# Side-chain replacements in a nanobody designed against tubulin-specific chaperone A

Target, tubulin-specific chaperone A: MSDPRIRILKIKTGVVKRLAKEKVTYEKEAAQQRERIQKLKEQDKDGYDIKKQEEVLQESLMMVPDCQRRLAKAFEELKKILDTEQDLKEIEDYIEAEKILQEAEAQLPKEGEIMEMC

Starting nanobody (numbered sequentially, not by an antibody scheme): QWQLVESGGGLVQAGGSLRLSCTASGFTVRFNKMGWYRQTAGNEREWVAFISLAGKTKYADSVKGRFTISRDNAKNTVYLQMNSLKPEDTAVYYCATNDYGSGPRISWGQGTPVTVSS

The two are predicted to dock like this:
């Protein structure tokens, strides 16, 4: 309560955590939608039904890059706070923020990343 | 303004060792994925190793078991210990980091040349 930096740290940690989870959720929804479309094609269903489901898939696919862009921004903002506020490094909220950054790293955009060949 | 400055390169006999250093300024290596690439004349830069925020390390197959990446947060420095060097390790070695602020990208140092003679 007496240190407003702790409240800011909690908020920014929550944003990163939520965006990382949302990105995973949208990817799962897109994968499920691809399966539905494949089943409709295997069942020789009406082209109107398939086209409708492809529109839903495109909506889900558009959410993933948008979520990743917002995640990358939130990730960098939280990183700057941790880098600046190192006198807080022993408090629980700081340690939680470090953990969340480590966990969220896997959900960042892969294009242009330092990585082994994928 | 940030910088990556590599050092420690030079001429060494096959079977020898070198330790490359990469010192960062303007940001901290603790909260950044850090890596090493290398480049021979006429070729694209080749990934060598990285170290994640959590300290997880990965290596290209060609250097695995011979090279070790490490990080010293107090010195804001990343190292590449290169043992059992071979003539095919001859290259310019670049320190690298990811920046996700405006979009995913790799930022580079100026490079340090390594020549391994037979």
């Amino acid at each position: 309560m007496s240190d407003p930096r702790i409240r800011i740290l909690k908020i920014k940690t929550g944003v990163v955590k939520r965006l990382a989870k949302e990105k995973v959720t949208y990817e799962k929804e897109a994968a499920q939608q691809r399966e539905r479309i494949q089943k409709l094609k295997e069942q020789d269903k009406d082209g109107y039904d398939i086209k409708k489901q492809e529109e839903v898939l495109q909506e889900s696919l558009m959410m993933v890059p948008d979520c990743q862009r917002r995640l990358a921004k939130a990730f960098e903002e939280l990183k700057k706070i941790l880098d600046t506020e190192q006198d807080l490094k022993e408090i629980e909220d700081y340690i939680e923020a470090e953990k969340i950054l480590q966990e969220a790293e896997a959900q960042l955009p892969k294009e242009g990343e330092i990585m082994e060949m994928c | 303004q940030w910088q990556l400055v590599e050092s420690g390169g030079g001429l060494v006999q096959a079977g020898g060792s070198l330790r490359l250093s990469c010192t960062a300024s303007g940001f901290t290596v603790r909260f950044n994925k850090m890596g090493w690439y290398r480049q021979t004349a006429g070729n694209e830069r080749e990934w060598v190793a990285f170290i994640s925020l959590a300290g997880k390390t990965k290596y290209a197959d060609s250097v695995k078991g011979r090279f070790t990446i490490s990080r010293d947060n107090a010195k804001n420095t990343v190292y590449l210990q290169m043992n059992s060097l071979k003539p095919e390790d001859t290259a310019v070695y670049y320190c690298a980091t990811n920046d996700y602020g405006s979009g995913p990208r790799i930022s580079w140092g100026q490079g340090t040349p390594v020549t391994v003679s037979s």

All structures and binding outcomes described here were computed by a model, and none was measured.

## 1. p.Gly35Met

The CDR1 replacement p.Gly35Met gave a predicted gain over the starting design. Gly35 had only grazed target Ile114, whereas Met35 packed against target Glu111, and the pose shifted. Binder Lys33 left target Glu113 and Ile114 to form a salt bridge with Glu111. Binder Tyr100 gained a hydrogen bond to the backbone of target Pro109, while binder Trp47 lost contact with target Met115. The benefit may have come from filling space that glycine left empty or from the wider rearrangement. This variant became the incumbent.

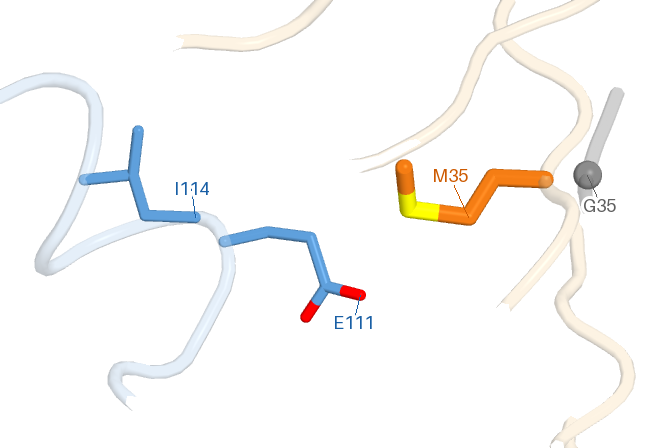
p.Gly35Met near target Glu111 and Ile114, with the old residue in gray, the new side chain in orange and target residues in blue. Each close-up shows one of several predicted models, with close polar atoms joined by dashes; only those that persist from model to model count as bonds in the text.

## 2. p.Thr28Ile + p.Arg30Leu

With p.Thr28Ile + p.Arg30Leu in CDR1, computed binding went down sharply, and the pair was discarded. In the incumbent, Thr28 hydrogen-bonded to target Asp83 and Arg30 formed a salt bridge with target Glu98. The variant could not be placed reliably, plausibly because hydrocarbon side chains left both carboxylates without their polar partners.

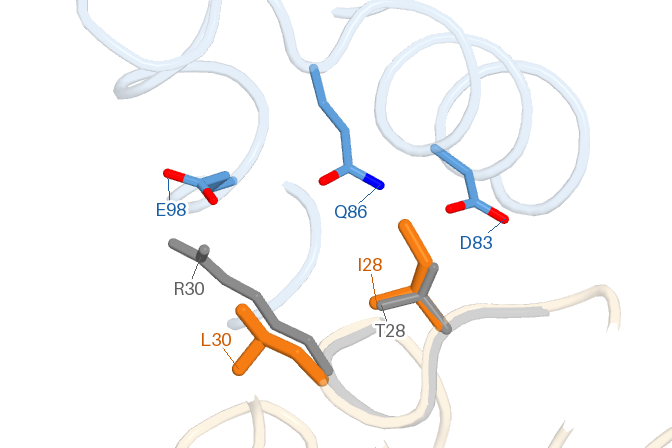
p.Thr28Ile + p.Arg30Leu overlaid on the incumbent's pose, with target Asp83, Gln86 and Glu98.

## 3. p.Leu53Ile + p.Pro104Glu

Combining p.Leu53Ile in CDR2 with p.Pro104Glu in CDR3 produced a large predicted loss, so the incumbent stood. Leu53 had nestled among target Phe75, Leu101, Gln102 and Glu105, with its backbone hydrogen-bonded to Glu105. Pro104 had rested on target Ile114 and Met117. No dependable complex emerged. Branching nearer the backbone may have spoiled the fit at position 53, or glutamate may have added unwelcome charge and flexibility beside a nonpolar patch.

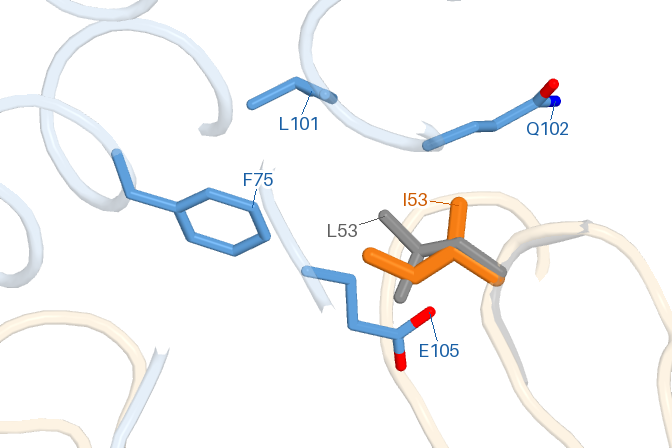
p.Leu53Ile overlaid on the incumbent's pose, with target Phe75, Leu101, Gln102 and Glu105.

## 4. p.Ser102Asp

The CDR3 variant p.Ser102Asp was predicted to bind far worse and was not kept. Ser102 had made no consistent contact with the target, and the variant's placement was uncertain, so contacts did not explain the result. Repulsion from nearby target Glu76 was one possibility, though any such effect could depend on the rest of the binder.

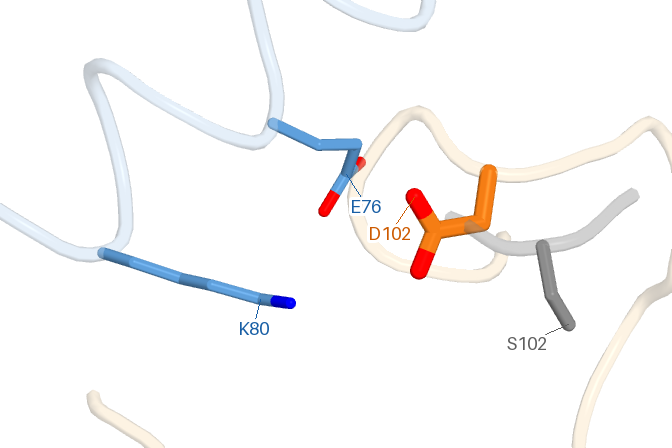
p.Ser102Asp overlaid on the incumbent's pose, with target Glu76 and Lys80.

## 5. p.Asn98Val

Computed binding went up with p.Asn98Val in CDR3. Both side chains lay against target Ile114, but nonpolar valine was probably a better partner for it than an amide. Elsewhere, binder Tyr100 reached target Phe75, binder Trp108 reached target Met115, and the backbone of binder Phe31 hydrogen-bonded to target Lys79. Some contacts lapsed, including the bond from Tyr100 to target Pro109. The new incumbent carried Met35 and Val98.

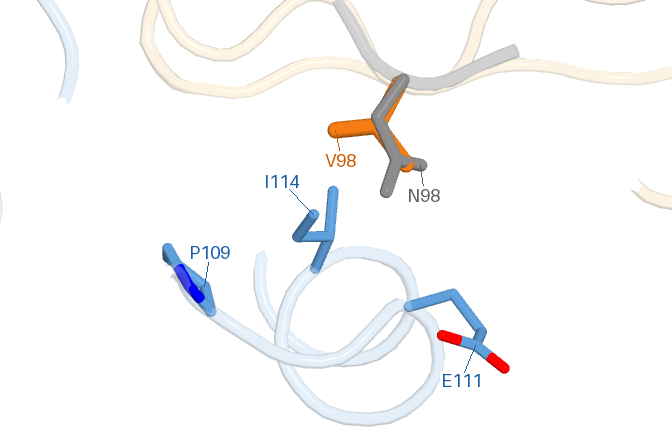
p.Asn98Val with target Pro109, Glu111 and Ile114.

## 6. p.Leu53Met + p.Tyr100Lys

The pair p.Leu53Met + p.Tyr100Lys caused a large predicted loss and was dropped. In CDR3, Tyr100 had spread across target Ala72, Phe75, Glu76, Leu108 and Pro109, while Leu53 in CDR2 met Phe75 and the helix bearing Leu101. The variant had no reliable pose. A charged, flexible lysine seemed a poor substitute for an aromatic ring on this mostly nonpolar surface, but the methionine may also have contributed.

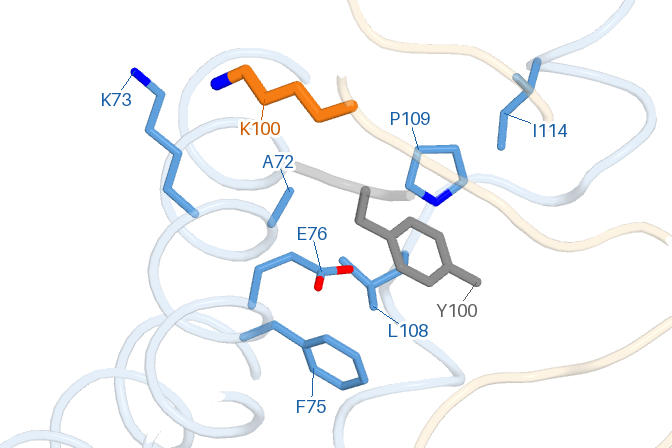
p.Tyr100Lys overlaid on the incumbent's pose, with target Ala72, Phe75, Glu76, Leu108 and Pro109 among the residues drawn.

## 7. p.Met35Gly + p.Val98Ile

The variant p.Met35Gly + p.Val98Ile was predicted to bind worse, and the incumbent was retained. Restoring glycine removed the contact between position 35 and target Glu111, whereas Ile98 still met target Ile114. The backbone bond from binder Phe31 to target Lys79 also disappeared. The result agreed with the benefit of methionine in variant 1, although a cost from the larger isoleucine could not be excluded.

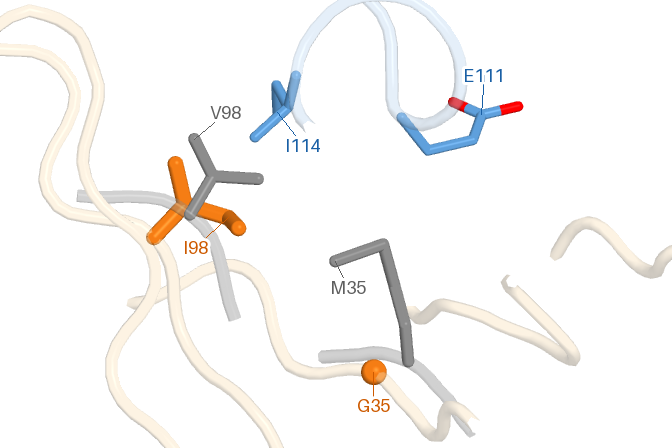
p.Met35Gly + p.Val98Ile with target Glu111 and Ile114.

## 8. p.Gly101Ala

In CDR3, p.Gly101Ala left computed binding essentially unchanged and was not adopted. Gly101 had brushed target Ala72 and Glu76, and Ala101 settled against Glu76. There was apparently room for a methyl group, but little to gain from setting it beside a charged residue.

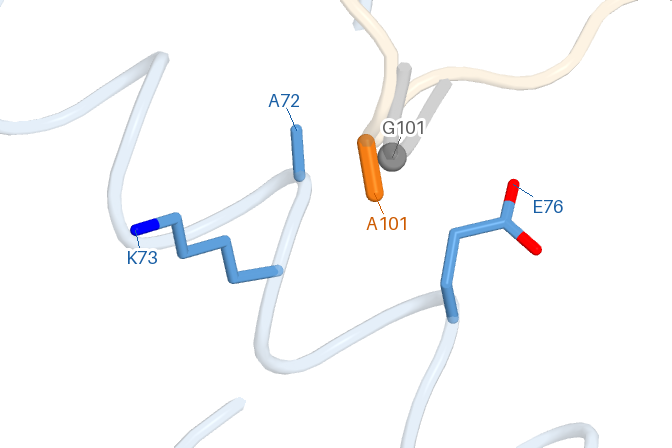
p.Gly101Ala with target Ala72, Lys73 and Glu76.

## 9. p.Ile106Val

Shortening a CDR3 side chain with p.Ile106Val brought no clear predicted gain or loss. Ile106 had lain against target Ile114 and Met115, whereas Val106 met the target's terminal Cys118. One hydrophobic contact may simply have compensated for the others. The incumbent kept isoleucine.

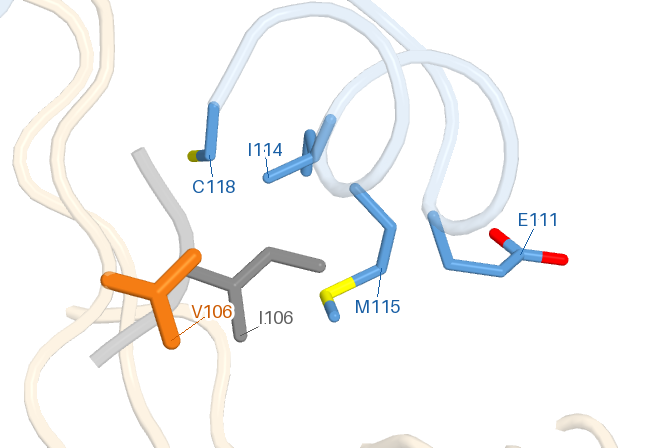
p.Ile106Val with target Glu111, Ile114, Met115 and Cys118.

## 10. p.Lys33Ala

After p.Lys33Ala in CDR1, computed binding went down steeply, so lysine stayed. Lys33 had formed a salt bridge with target Glu111, and the alanine variant could not be positioned with confidence. This single replacement showed that the side chain mattered to the prediction, but it removed both charge and bulk and did not establish the salt bridge itself as the cause.

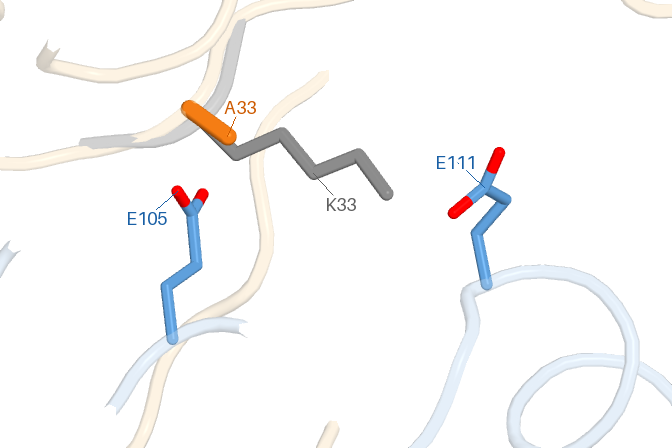
p.Lys33Ala overlaid on the incumbent's pose, with target Glu105 and Glu111.

## 11. p.Phe31Arg + p.Met35Ile

The CDR1 variant p.Phe31Arg + p.Met35Ile was predicted to bind about as well as the incumbent, which remained in place. Phe31 had covered target Lys79, Leu82 and Asp83. Arg31 still met Lys79 and Leu82, formed salt bridges with target Asp83 and Glu98, and hydrogen-bonded to target Tyr94. Ile35, unlike methionine, hardly reached target Glu111. The new polar bonds may have been offset by that looser packing or by the cost of stripping water from charged groups.

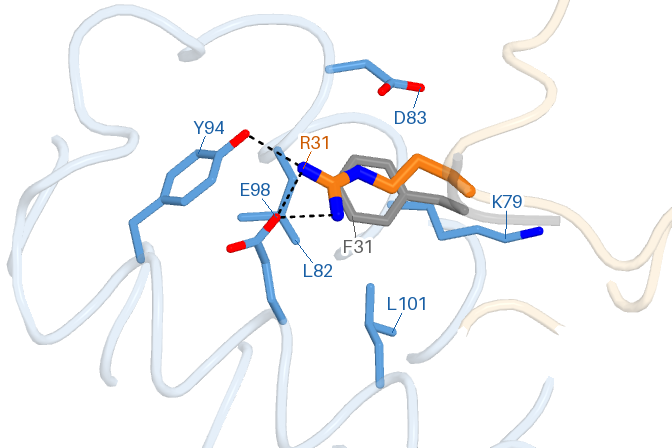
p.Phe31Arg with target Lys79, Leu82, Asp83, Tyr94, Glu98 and Leu101.

## 12. p.Lys33Val + p.Leu53Phe

Together, p.Lys33Val + p.Leu53Phe gave a large predicted loss, and neither was carried forward. The model found no trustworthy arrangement for the complex. Valine lacked the reach and charge that had linked Lys33 to target Glu111, echoing variant 10. Phenylalanine may also have crowded the site Leu53 occupied by target Phe75 and Leu101, but its effect was not isolated.

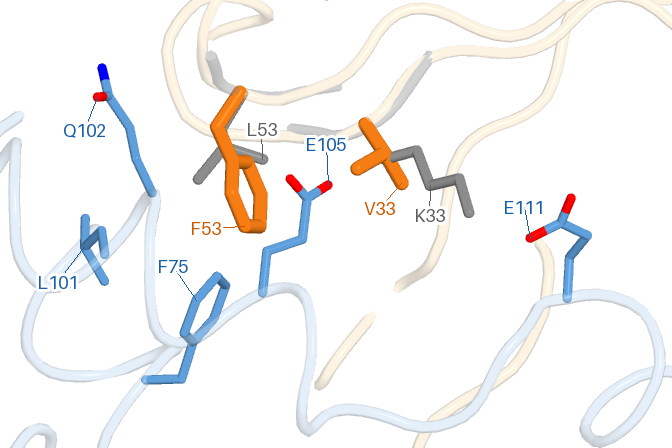
p.Lys33Val + p.Leu53Phe overlaid on the incumbent's pose, with target Phe75, Leu101, Gln102, Glu105 and Glu111.

## 13. p.Thr28Tyr

Computed binding held roughly level with p.Thr28Tyr in CDR1, and threonine was retained. Thr28 had leaned on target Asp83. Tyr28 kept that contact, bonded to Asp83 through its own backbone and extended to target Gln86. Among the changes elsewhere, binder Phe31 lost its backbone bond to target Lys79 and binder Lys33 lost its salt bridge to target Glu111. Gains and losses appeared to balance.

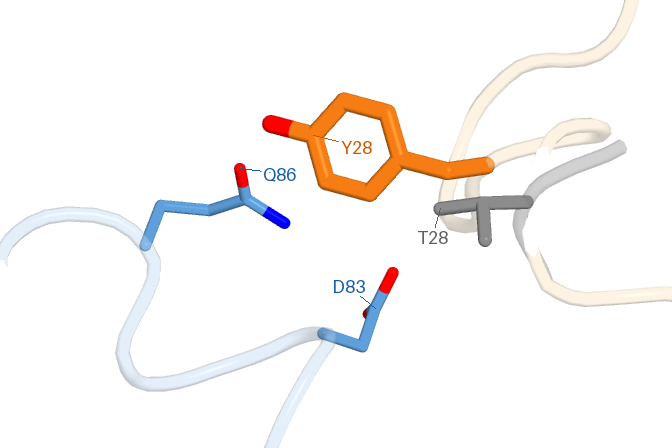
p.Thr28Tyr with target Asp83 and Gln86.

## 14. p.Asn32Asp + p.Tyr100Asn

The variant p.Asn32Asp + p.Tyr100Asn was predicted to bind much worse and was set aside. Asn32 in CDR1 had hydrogen-bonded to target Lys79, and Tyr100 had covered the patch around target Phe75 and Leu108. No well-defined pose remained. Because aspartate could in principle still pair with lysine, loss of the aromatic ring seemed the likelier cause, though the two replacements were not tested apart.

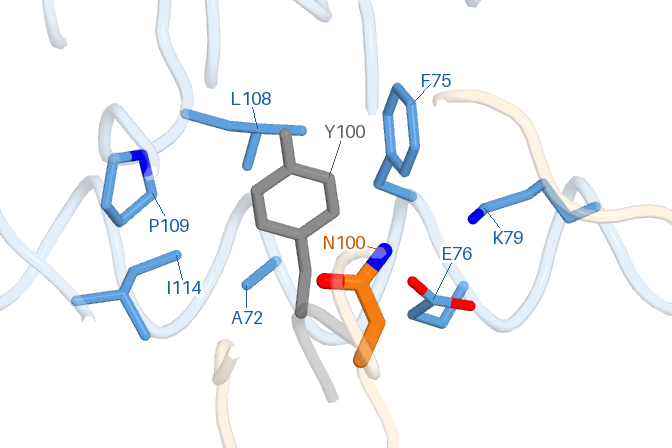
p.Tyr100Asn overlaid on the incumbent's pose, with target Ala72, Phe75, Glu76, Lys79, Leu108, Pro109 and Ile114.

## 15. p.Ala54Asn + p.Ile106Phe

Pairing p.Ala54Asn in CDR2 with p.Ile106Phe in CDR3 made little difference to predicted binding, and the incumbent stood. Asn54 met target Gln102 as alanine had. Phe106 preserved the contacts with target Ile114 and Met115 and added Glu111, while binder Leu53 parted from target Phe75. Both sites seemed to accept extra bulk without a net benefit.

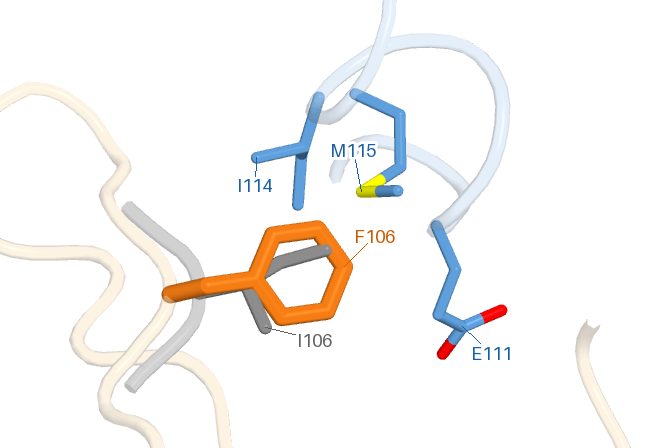
p.Ile106Phe with target Glu111, Ile114 and Met115.

## 16. p.Phe31Leu + p.Ser102Asp

The combination p.Phe31Leu + p.Ser102Asp yielded a predicted gain and became the incumbent. In CDR1, Leu31 kept phenylalanine's contacts with target Leu82 and Asp83 but gave up Lys79. In CDR3, Asp102 just reached target Lys73, where serine had lacked a regular partner. Binder Thr28 gained hydrogen bonds to target Asp83 and Gln86, while binder Lys33 lost its salt bridge to target Glu111.

The smaller leucine may have let CDR1 settle more favorably, and Asp102 may have been weakly attracted to Lys73, but neither could be credited alone. The same aspartate had caused a large predicted loss in variant 4, alongside Phe31 and Asn98, so its effect apparently depended on the surrounding sequence.

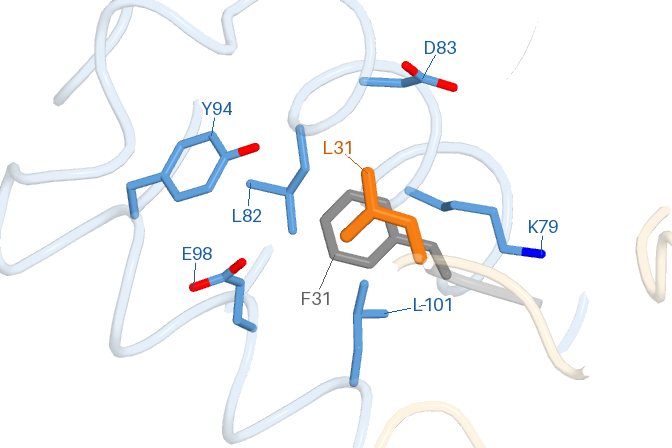
p.Phe31Leu with target Lys79, Leu82, Asp83, Tyr94, Glu98 and Leu101.

## Final design and target preferences

The best design carried p.Phe31Leu + p.Gly35Met + p.Asn98Val + p.Ser102Asp. It was predicted to bind far better than the starting nanobody, and its interface was modelled with confidence.

Final sequence: QWQLVESGGGLVQAGGSLRLSCTASGFTVRLNKMMWYRQTAGNEREWVAFISLAGKTKYADSVKGRFTISRDNAKNTVYLQMNSLKPEDTAVYYCATVDYGDGPRISWGQGTPVTVSS

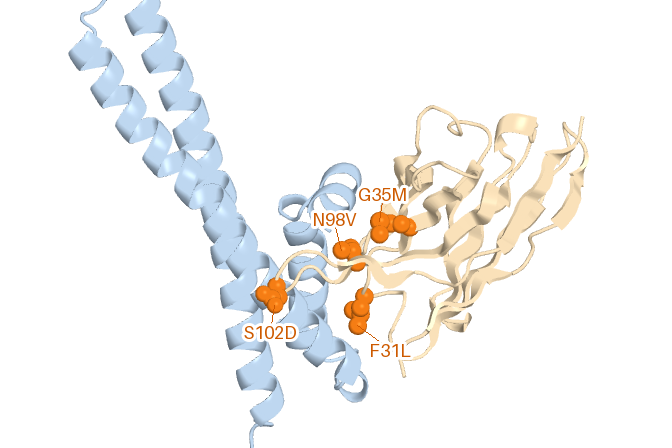
The whole final complex, with the target in pale blue, the binder in pale orange and side chains that differ from the start as orange spheres.

The predictions favored a hydrophobic center, with binder Tyr100 over target Ala72, Phe75, Leu108, Pro109 and Ile114, and binder Leu53 against target Phe75, Leu101, Gln102 and Glu105. Every variant altering either showed a large predicted loss, although each also carried a second replacement. Toward the target's C terminus, nonpolar partners suited Ile114, Met115, Met117 and Cys118: the binder supplied Val98, Pro104 and Ile106, supported by framework Tyr37 and Trp108. Methionine was preferred to glycine at binder position 35, even though it was not among the final contacts.

Around this center, the predictions favored polar partners for charged target residues: binder Thr28 for Asp83, Arg30 for Glu98, Asn32 for Lys79 and Lys58 for Glu111. They also favored keeping binder Lys33, despite the absence of its salt bridge from the final model, and supported Leu31 and Asp102 as a pair in the presence of Val98.

Extra bulk at binder positions 28, 54, 101 and 106 could be tolerated but brought no predicted gain. The changes to avoid were removing the Tyr100 ring, disturbing Leu53, shortening Lys33, making positions 28 and 30 both aliphatic, and adding acidic residues to CDR3 without checking them in the intended sequence context.